Target, a bacterial Nudix hydrolase domain-containing protein: MNDPRRYEAWSKHHTEFGETALIPAATVVVLRDGDAGLEVLMLRKNSKIVFGGMWVFPGGRVDSEDEIIDDKGDLDELATASKAAVRESAEEADISIDPNSLVWFSHWVPPPIVPKRFSTFFFATKVLEGERGNVVIDHGEITDHAWMQPSVALQRRDDAEIELAPPTWMTLTLLSSFSSVQDALDDLDKMDPIFYRTHMAKNNEGTVAMWEGDAGYEANDPDISGARHRLTMLDNKYFFEQTSD

Starting design, a 74-residue minibinder: MGLMDAKEDNLTMDDLIPDDYRKNYYEDLKKLSKEEQKELFDFFISVMKFFGYSDKQKELFKKFFEDLMKEVDS

This is the structural model for those sequences.
Amino acid sequence: MNDPRRYEAWSKHHTEFGETALIPAATVVVLRDGDAGLEVLMLRKNSKIVFGGMWVFPGGRVDSEDEIIDDKGDLDELATASKAAVRESAEEADISIDPNSLVWFSHWVPPPIVPKRFSTFFFATKVLEGERGNVVIDHGEITDHAWMQPSVALQRRDDAEIELAPPTWMTLTLLSSFSSVQDALDDLDKMDPIFYRTHMAKNNEGTVAMWEGDAGYEANDPDISGARHRLTMLDNKYFFEQTSD
Amino acid sequence: MGLMDAKEDNLTMDDLIPDDYRKNYYEDLKKLSKEEQKELFDFFISVMKFFGYSDKQKELFKKFFEDLMKEVDS
């Protein structure tokens, strides 16, 4: 019988002796107003599991060429990540983005025990009028593109037609609440970015990702009763829980 | 790519796992049974899947983990 506390103890022990360094990365959610509502640009990668592929947003790691130094001589992390988002959109989708239009709305950090921990800025922006969603793909791993309503992408995953990683799924879930690009950008810009510093554990319900505010977060123990801020994953089904306050 | 870069040609173990953390993985594996080691491997793969790691990155991690398990057994 698997003991979920074994994973917790192992994670705690590993953390005491060192954590994998953080590598900055940027992801950009490019939005447009389509005929049926808000749409997001998604890029298709091949998947060994689903013929429809794994769909992602444009993005990648920050490179040294993206670095921006402020007036004090310090690295401007937000400006640097913004420049990486612009570069990655051009490289992966041949789309030009105004770096000054980017809205930083979330940030994702993997558990300390994961190799190559990408600390990822998530930006949202409106597609530039001249682009109109003309996308040119050929980076070897990106095989297609589509403008999707968030609700349609989520349904296609539920129907096992496509694959979405949990950060993509949660981002689409958030975006599914907006009917227009301007409403989405206005609301996201009014809020501080949501930080997902992820702790992961396993219990009888599946693999559980927890974030700040979950009763089990500090101890990395998903069986502690109380407030929730978590995603439980079992048999490719995602169950998100967040306690209202 | 969400959390991961798609440029994977010539990716090595040093690109995935820093040498200064390799000792911690080895010491942790020594404390575990073979069954527990497999469970931990499966957990690492599920975390990597969560964050959208590529198949090549998961393959490199698998080789790293298998090599460590052999070192623990020797």

The site centres on a proline-rich target loop, P110 to K116. Around it lie a hydrophobic patch (P166, P167, M200, W211), a helix bearing W10 and H13, and a region around F118 and the acidic E88 and E91. The binder meets these mainly with its long N-terminal loop and first two helices. All structures and outcomes here are computed predictions, with no lab measurement behind them. Each trial is compared with the reference, the best design so far.

Trial 1, D to E at position 5, ties with the starting design in silico. The aspartate sits near the like charge of target E88, whereas the longer glutamate only grazes target K45. Easing that repulsion appears insufficient, and D5 stays.

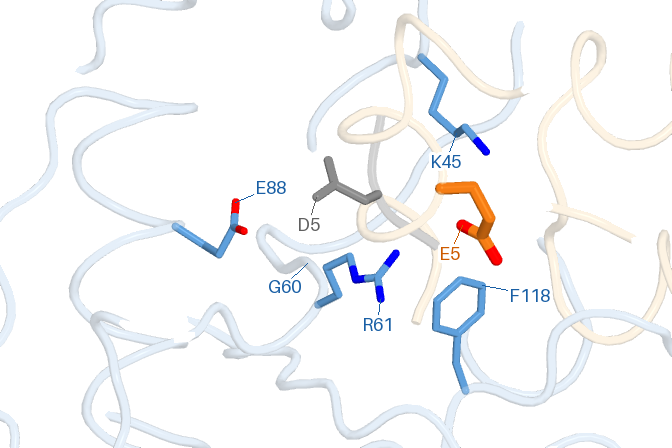
D to E at position 5, with the old side chain gray, the new one orange, and target K45, E88 and F118 blue. Each close-up shows one of several predicted models, with close polar atoms joined by dashes; a bond that most other predictions lack is treated as absent in the text.

Trial 2 combines A to P at position 6, L to F at 29 and F to R at 43, and performs about the same, leaving the reference unchanged. Binder positions 6 and 29 lose only marginal contacts. In helix 2, F43 lies against target Y7, I113, M200 and A201, while arginine retains just I113.

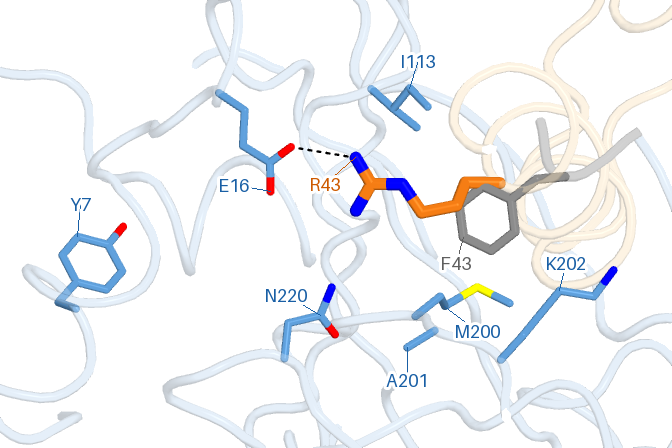
F to R at position 43, with target Y7, I113, M200 and A201.

In trial 3, I to Y at position 17, Y to H at 21 and F to E at 43 make no clear difference and are dropped. Binder Y17 still meets target P115, H21 keeps only target G18, and E43 only target Y7. Position 43 seems to tolerate either charge.

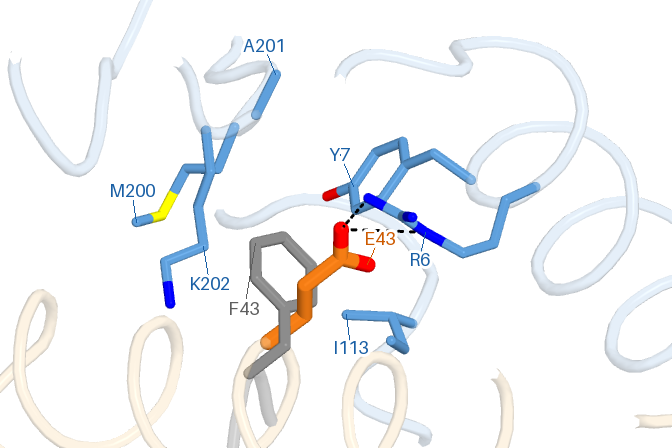
F to E at position 43, with target R6, Y7, I113 and M200.

Trial 4 pairs G to L at position 2 with D to I at 5 and comes out level with the reference. Leucine reaches target F118, and isoleucine rests against target E92 with no charge to repel. These added contacts bring no evident benefit, and neither substitution is kept.

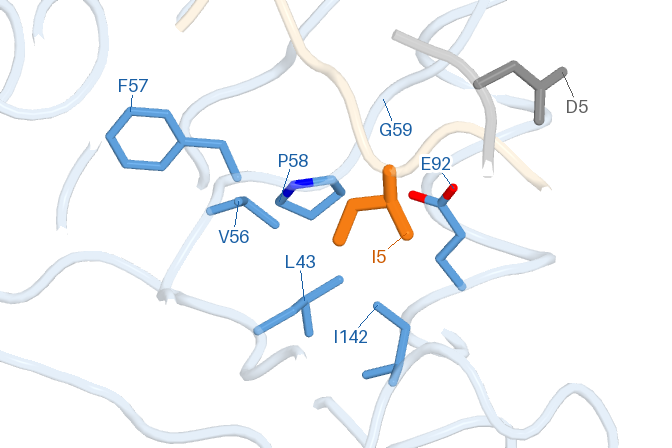
D to I at position 5, with target G59, E92 and I142 and the old binder laid onto the new pose.

With D to P at position 5, trial 5 outperforms the starting design in silico and becomes the reference. Proline removes the charge near target E88 and nestles against target G60 and F118, while binder K7 gains a salt bridge to E88. Since isoleucine also removes the charge, the gain probably reflects the ring's fit or its stiffening of the loop.

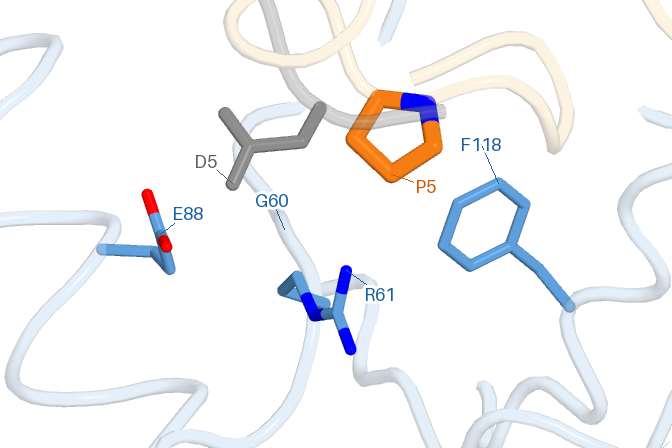
D to P at position 5, with target G60, R61, E88 and F118.

Trial 6 changes K to T at position 7, Y to W at 21 and Y to I at 53, and underperforms by a wide margin. Threonine forfeits the salt bridges to target E88 and E91. The tyrosines' hydrogen bonds to the target backbone at I113 and K116 vanish, as does their packing against P115 and V114. Any of these losses could contribute.

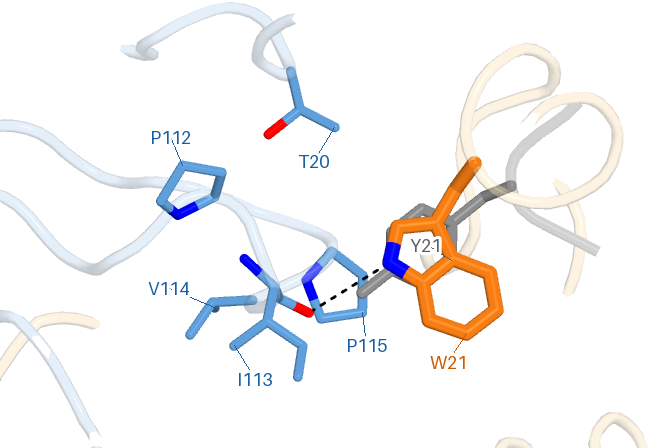
Y to W at position 21, with target T20, I113 and P115.

Trial 7, F to I at position 51 with Y to R at 53, underperforms in silico. Binder F51 covers target P110, P111 and T198, but isoleucine reaches only V114. Arginine preserves the hydrogen bond to the backbone of target K116, yet the binder shifts, suggesting that one or both rings help seat it.

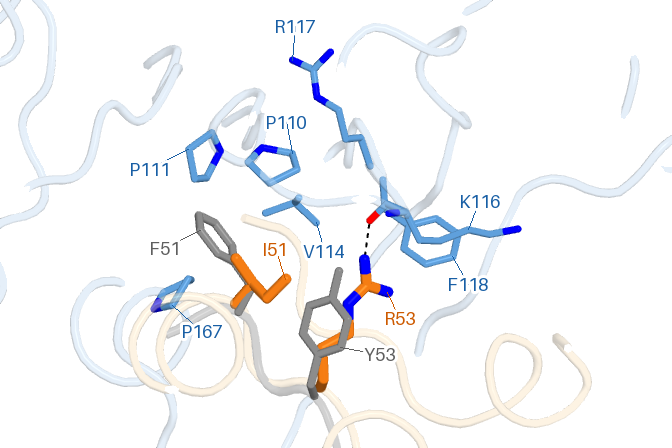
F to I at position 51 and Y to R at 53, with target P110, P111, V114 and K116.

In trial 8, L to G at position 3 underperforms heavily. Leucine fits among target W108, T120, F122 and P167, whereas glycine only brushes T120 and P167. Binder K7 also loses its salt bridge to target E88. The leucine likely anchors the loop in a way that new backbone hydrogen bonds nearby cannot replace.

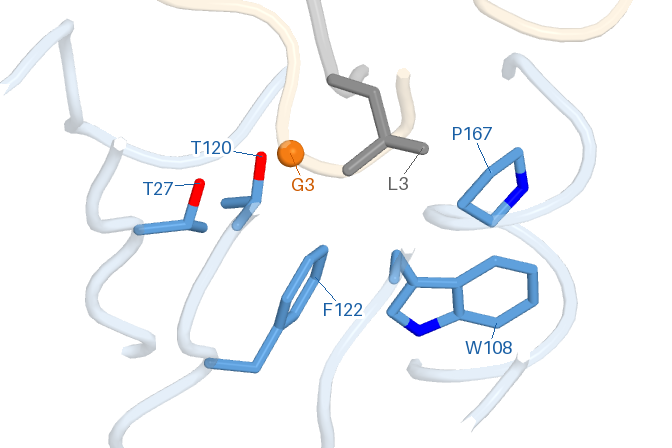
L to G at position 3, with target W108, T120, F122 and P167.

Trial 9 brings D to E at position 15 and F to R at 44. It outperforms the reference in silico, and both substitutions carry forward. Binder position 15 goes from skimming target K116 to forming a backbone hydrogen bond with it. Arginine lies against target I113 as phenylalanine does, and binder Y21 and V47 now pack there too. Neither substitution can be credited alone.

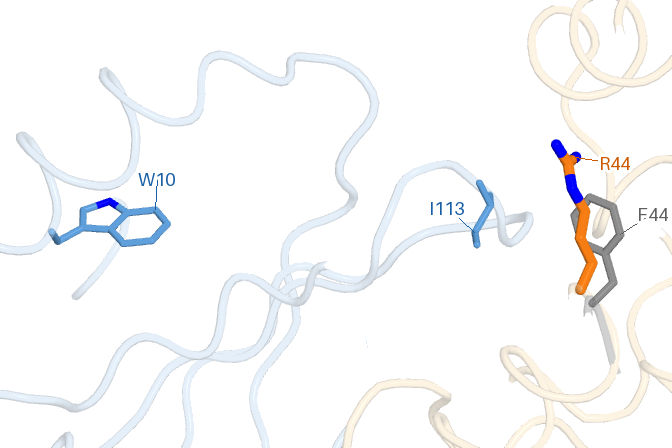
F to R at position 44, with target W10 and I113.

For trial 10, L to D at position 16, Y to V at 21 and F to Y at 51 together underperform severely. No reliable placement of the binder is predicted. In the reference, L16 and Y21 lean on target P115, and F51 on P110, P111 and P167. An added charge, a lost ring and an extra hydroxyl may each suit this nonpolar surface poorly.

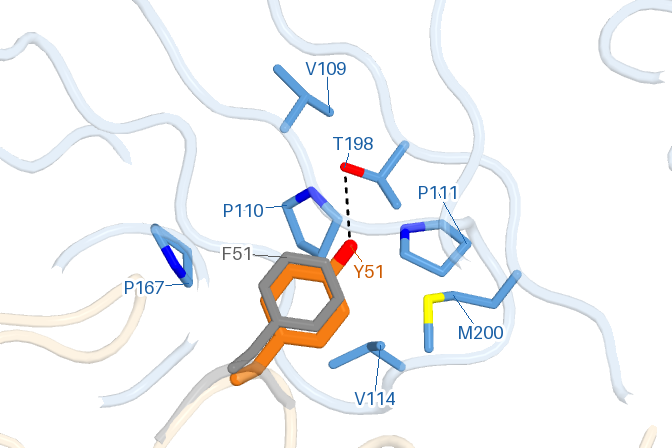
F to Y at position 51, with target P110, P111, P167 and T198.

Trial 11 makes S to L at position 46 and K to F at 49, and greatly underperforms. The original residues hydrogen-bond to target T207 and N236, respectively. Bulky nonpolar side chains cannot do so, a plausible cause, although the variant's placement is too uncertain to show new contacts.

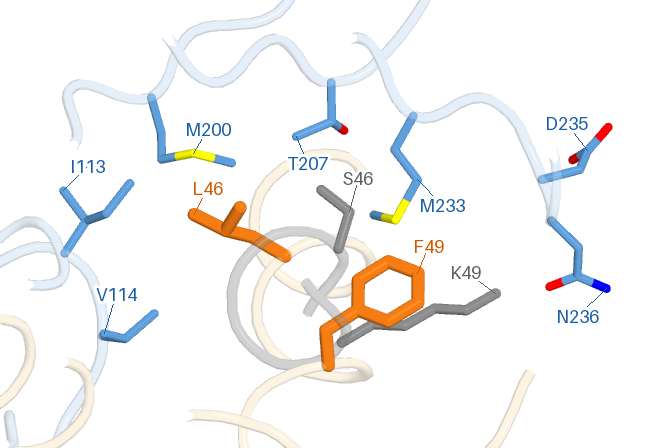
S to L at position 46 and K to F at 49, laid onto the earlier design's pose, with target T207 and N236.

Trial 12 joins L to G at position 3, K to W at 7 and N to D at 10, and underperforms sharply in silico. Glycine gives up target W108, tryptophan trades two salt bridges for contact with target K45 and F118, and aspartate loses a hydrogen bond to target E141. The binder shifts. Given trial 8, the glycine alone could explain the decline.

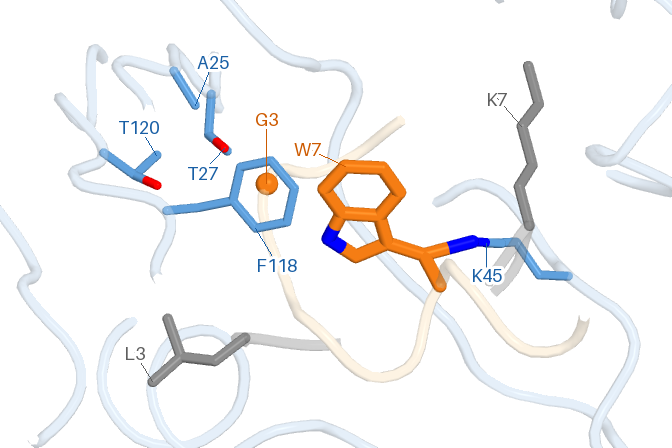
L to G at position 3 and K to W at 7, with target K45, F118 and T120 and the old binder laid onto the new pose.

With K to Q at position 7 and F to L at 51, trial 13 underperforms by a large margin. Neutral glutamine leaves target E88 and E91 for K45 and V56. Leucine touches target P111 and V114 but misses P110, P167, T198 and M200. The binder moves, perhaps through the loss of charge pairing, ring packing or both.

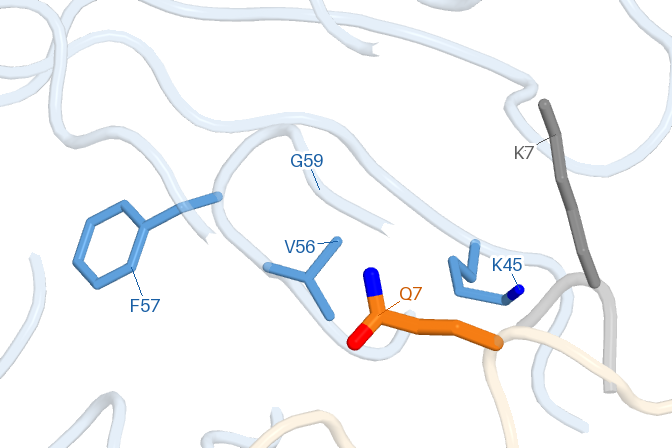
K to Q at position 7, with target K45 and V56 and the old binder laid onto the new pose.

Trial 14 changes V to F at position 47, K to L at 49 and F to I at 50, and strongly underperforms. The complex cannot be modelled with confidence. In the reference, V47 fits against target I113, V114 and M200, K49 bonds to target N236, and F50 fills the hydrophobic patch. Crowding, a lost hydrogen bond and underfilling are all possible causes.

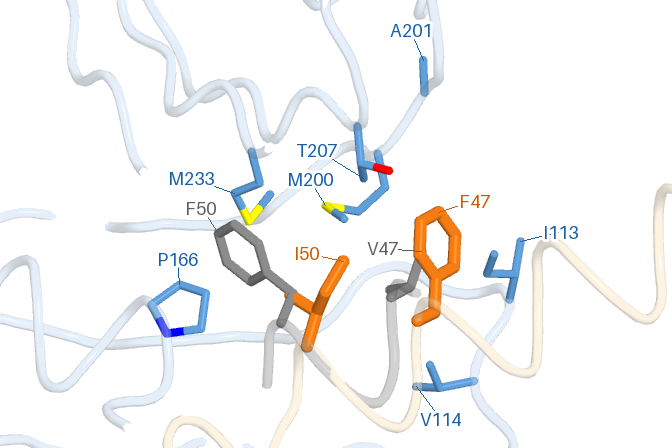
V to F at position 47 and F to I at 50, with target I113, V114, P166 and M200.

In trial 15, M to E at position 13 and D to L at 28 underperform in silico. Neither residue at binder position 13 holds a target contact. Unlike the aspartate, L28 reaches target W10 and H13, but binder L16 and I17 come away from target P115. That exchange may be unfavorable, though the contacts do not reveal which substitution causes it.

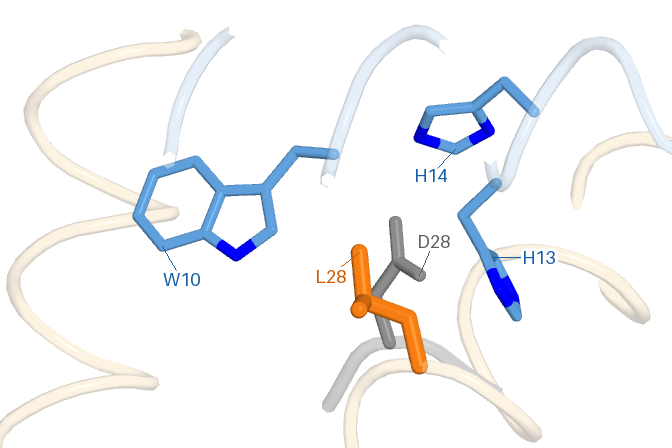
D to L at position 28, with target W10, H13 and H14.

Trial 16 combines D to L at position 28, R to T at 44 and S to D at 46. It outperforms the reference in silico and replaces it. Leucine adds packing against target W10, H13 and F17, and threonine maintains contact with target I113. Aspartate keeps serine's hydrogen bond to target T207 and adds a salt bridge to target K202. Since L28 also appears in trial 15, the accompanying substitutions seem to matter.

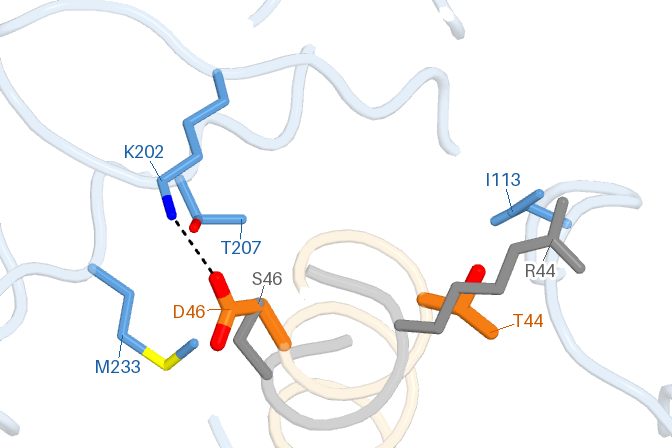
R to T at position 44 and S to D at 46, with target I113, K202 and T207.

Trial 17, L to F at position 16 with Q to R at 37, roughly matches the reference and is not kept. Phenylalanine extends the contact from target P115 to K116 without evident gain, while binder position 37 has no lasting target contact either way.

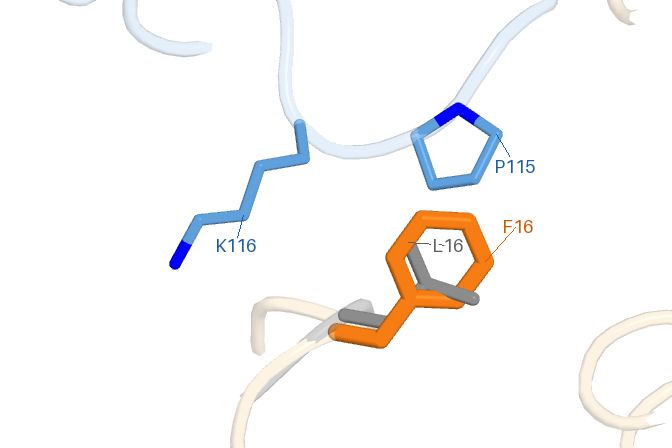
L to F at position 16, with target P115 and K116.

The best design overall comes from trial 16 and far outperforms the start in silico. It carries D to P at position 5, D to E at 15, D to L at 28, F to T at 44 and S to D at 46.

Final sequence: MGLMPAKEDNLTMDELIPDDYRKNYYELLKKLSKEEQKELFDFTIDVMKFFGYSDKQKELFKKFFEDLMKEVDS

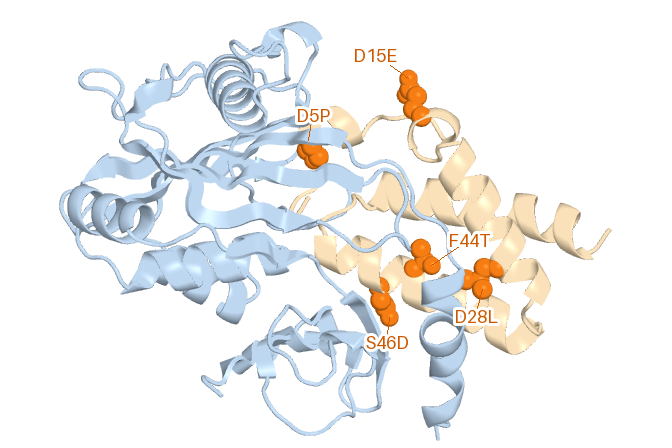
The final complex, with the target pale blue, the binder pale orange and side chains that differ from the start as orange spheres.

The predictions favor a nonpolar face on binder helix 2, with compact V47 and aromatic F50 and F51 against the target's prolines and M200. They also favor tyrosines at 21 and 53, which hydrogen-bond to the backbone of the target's central loop. In the binder's N-terminal loop, single substitutions support leucine at 3 and proline at 5. The other preferences rest on combined substitutions, including lysine at 7 facing target E88 and E91, aspartate at 46 beside target K202 and T207, and a hydrogen-bonding side chain at 49. Binder positions 43 and 44 appear tolerant, and the value of leucine at 28 remains unsettled. The changes to avoid are glycine at 3, loss of the positive charge at 7, replacement of the rings at 21, 50, 51 and 53, and bulky hydrophobic residues at 46, 47 and 49.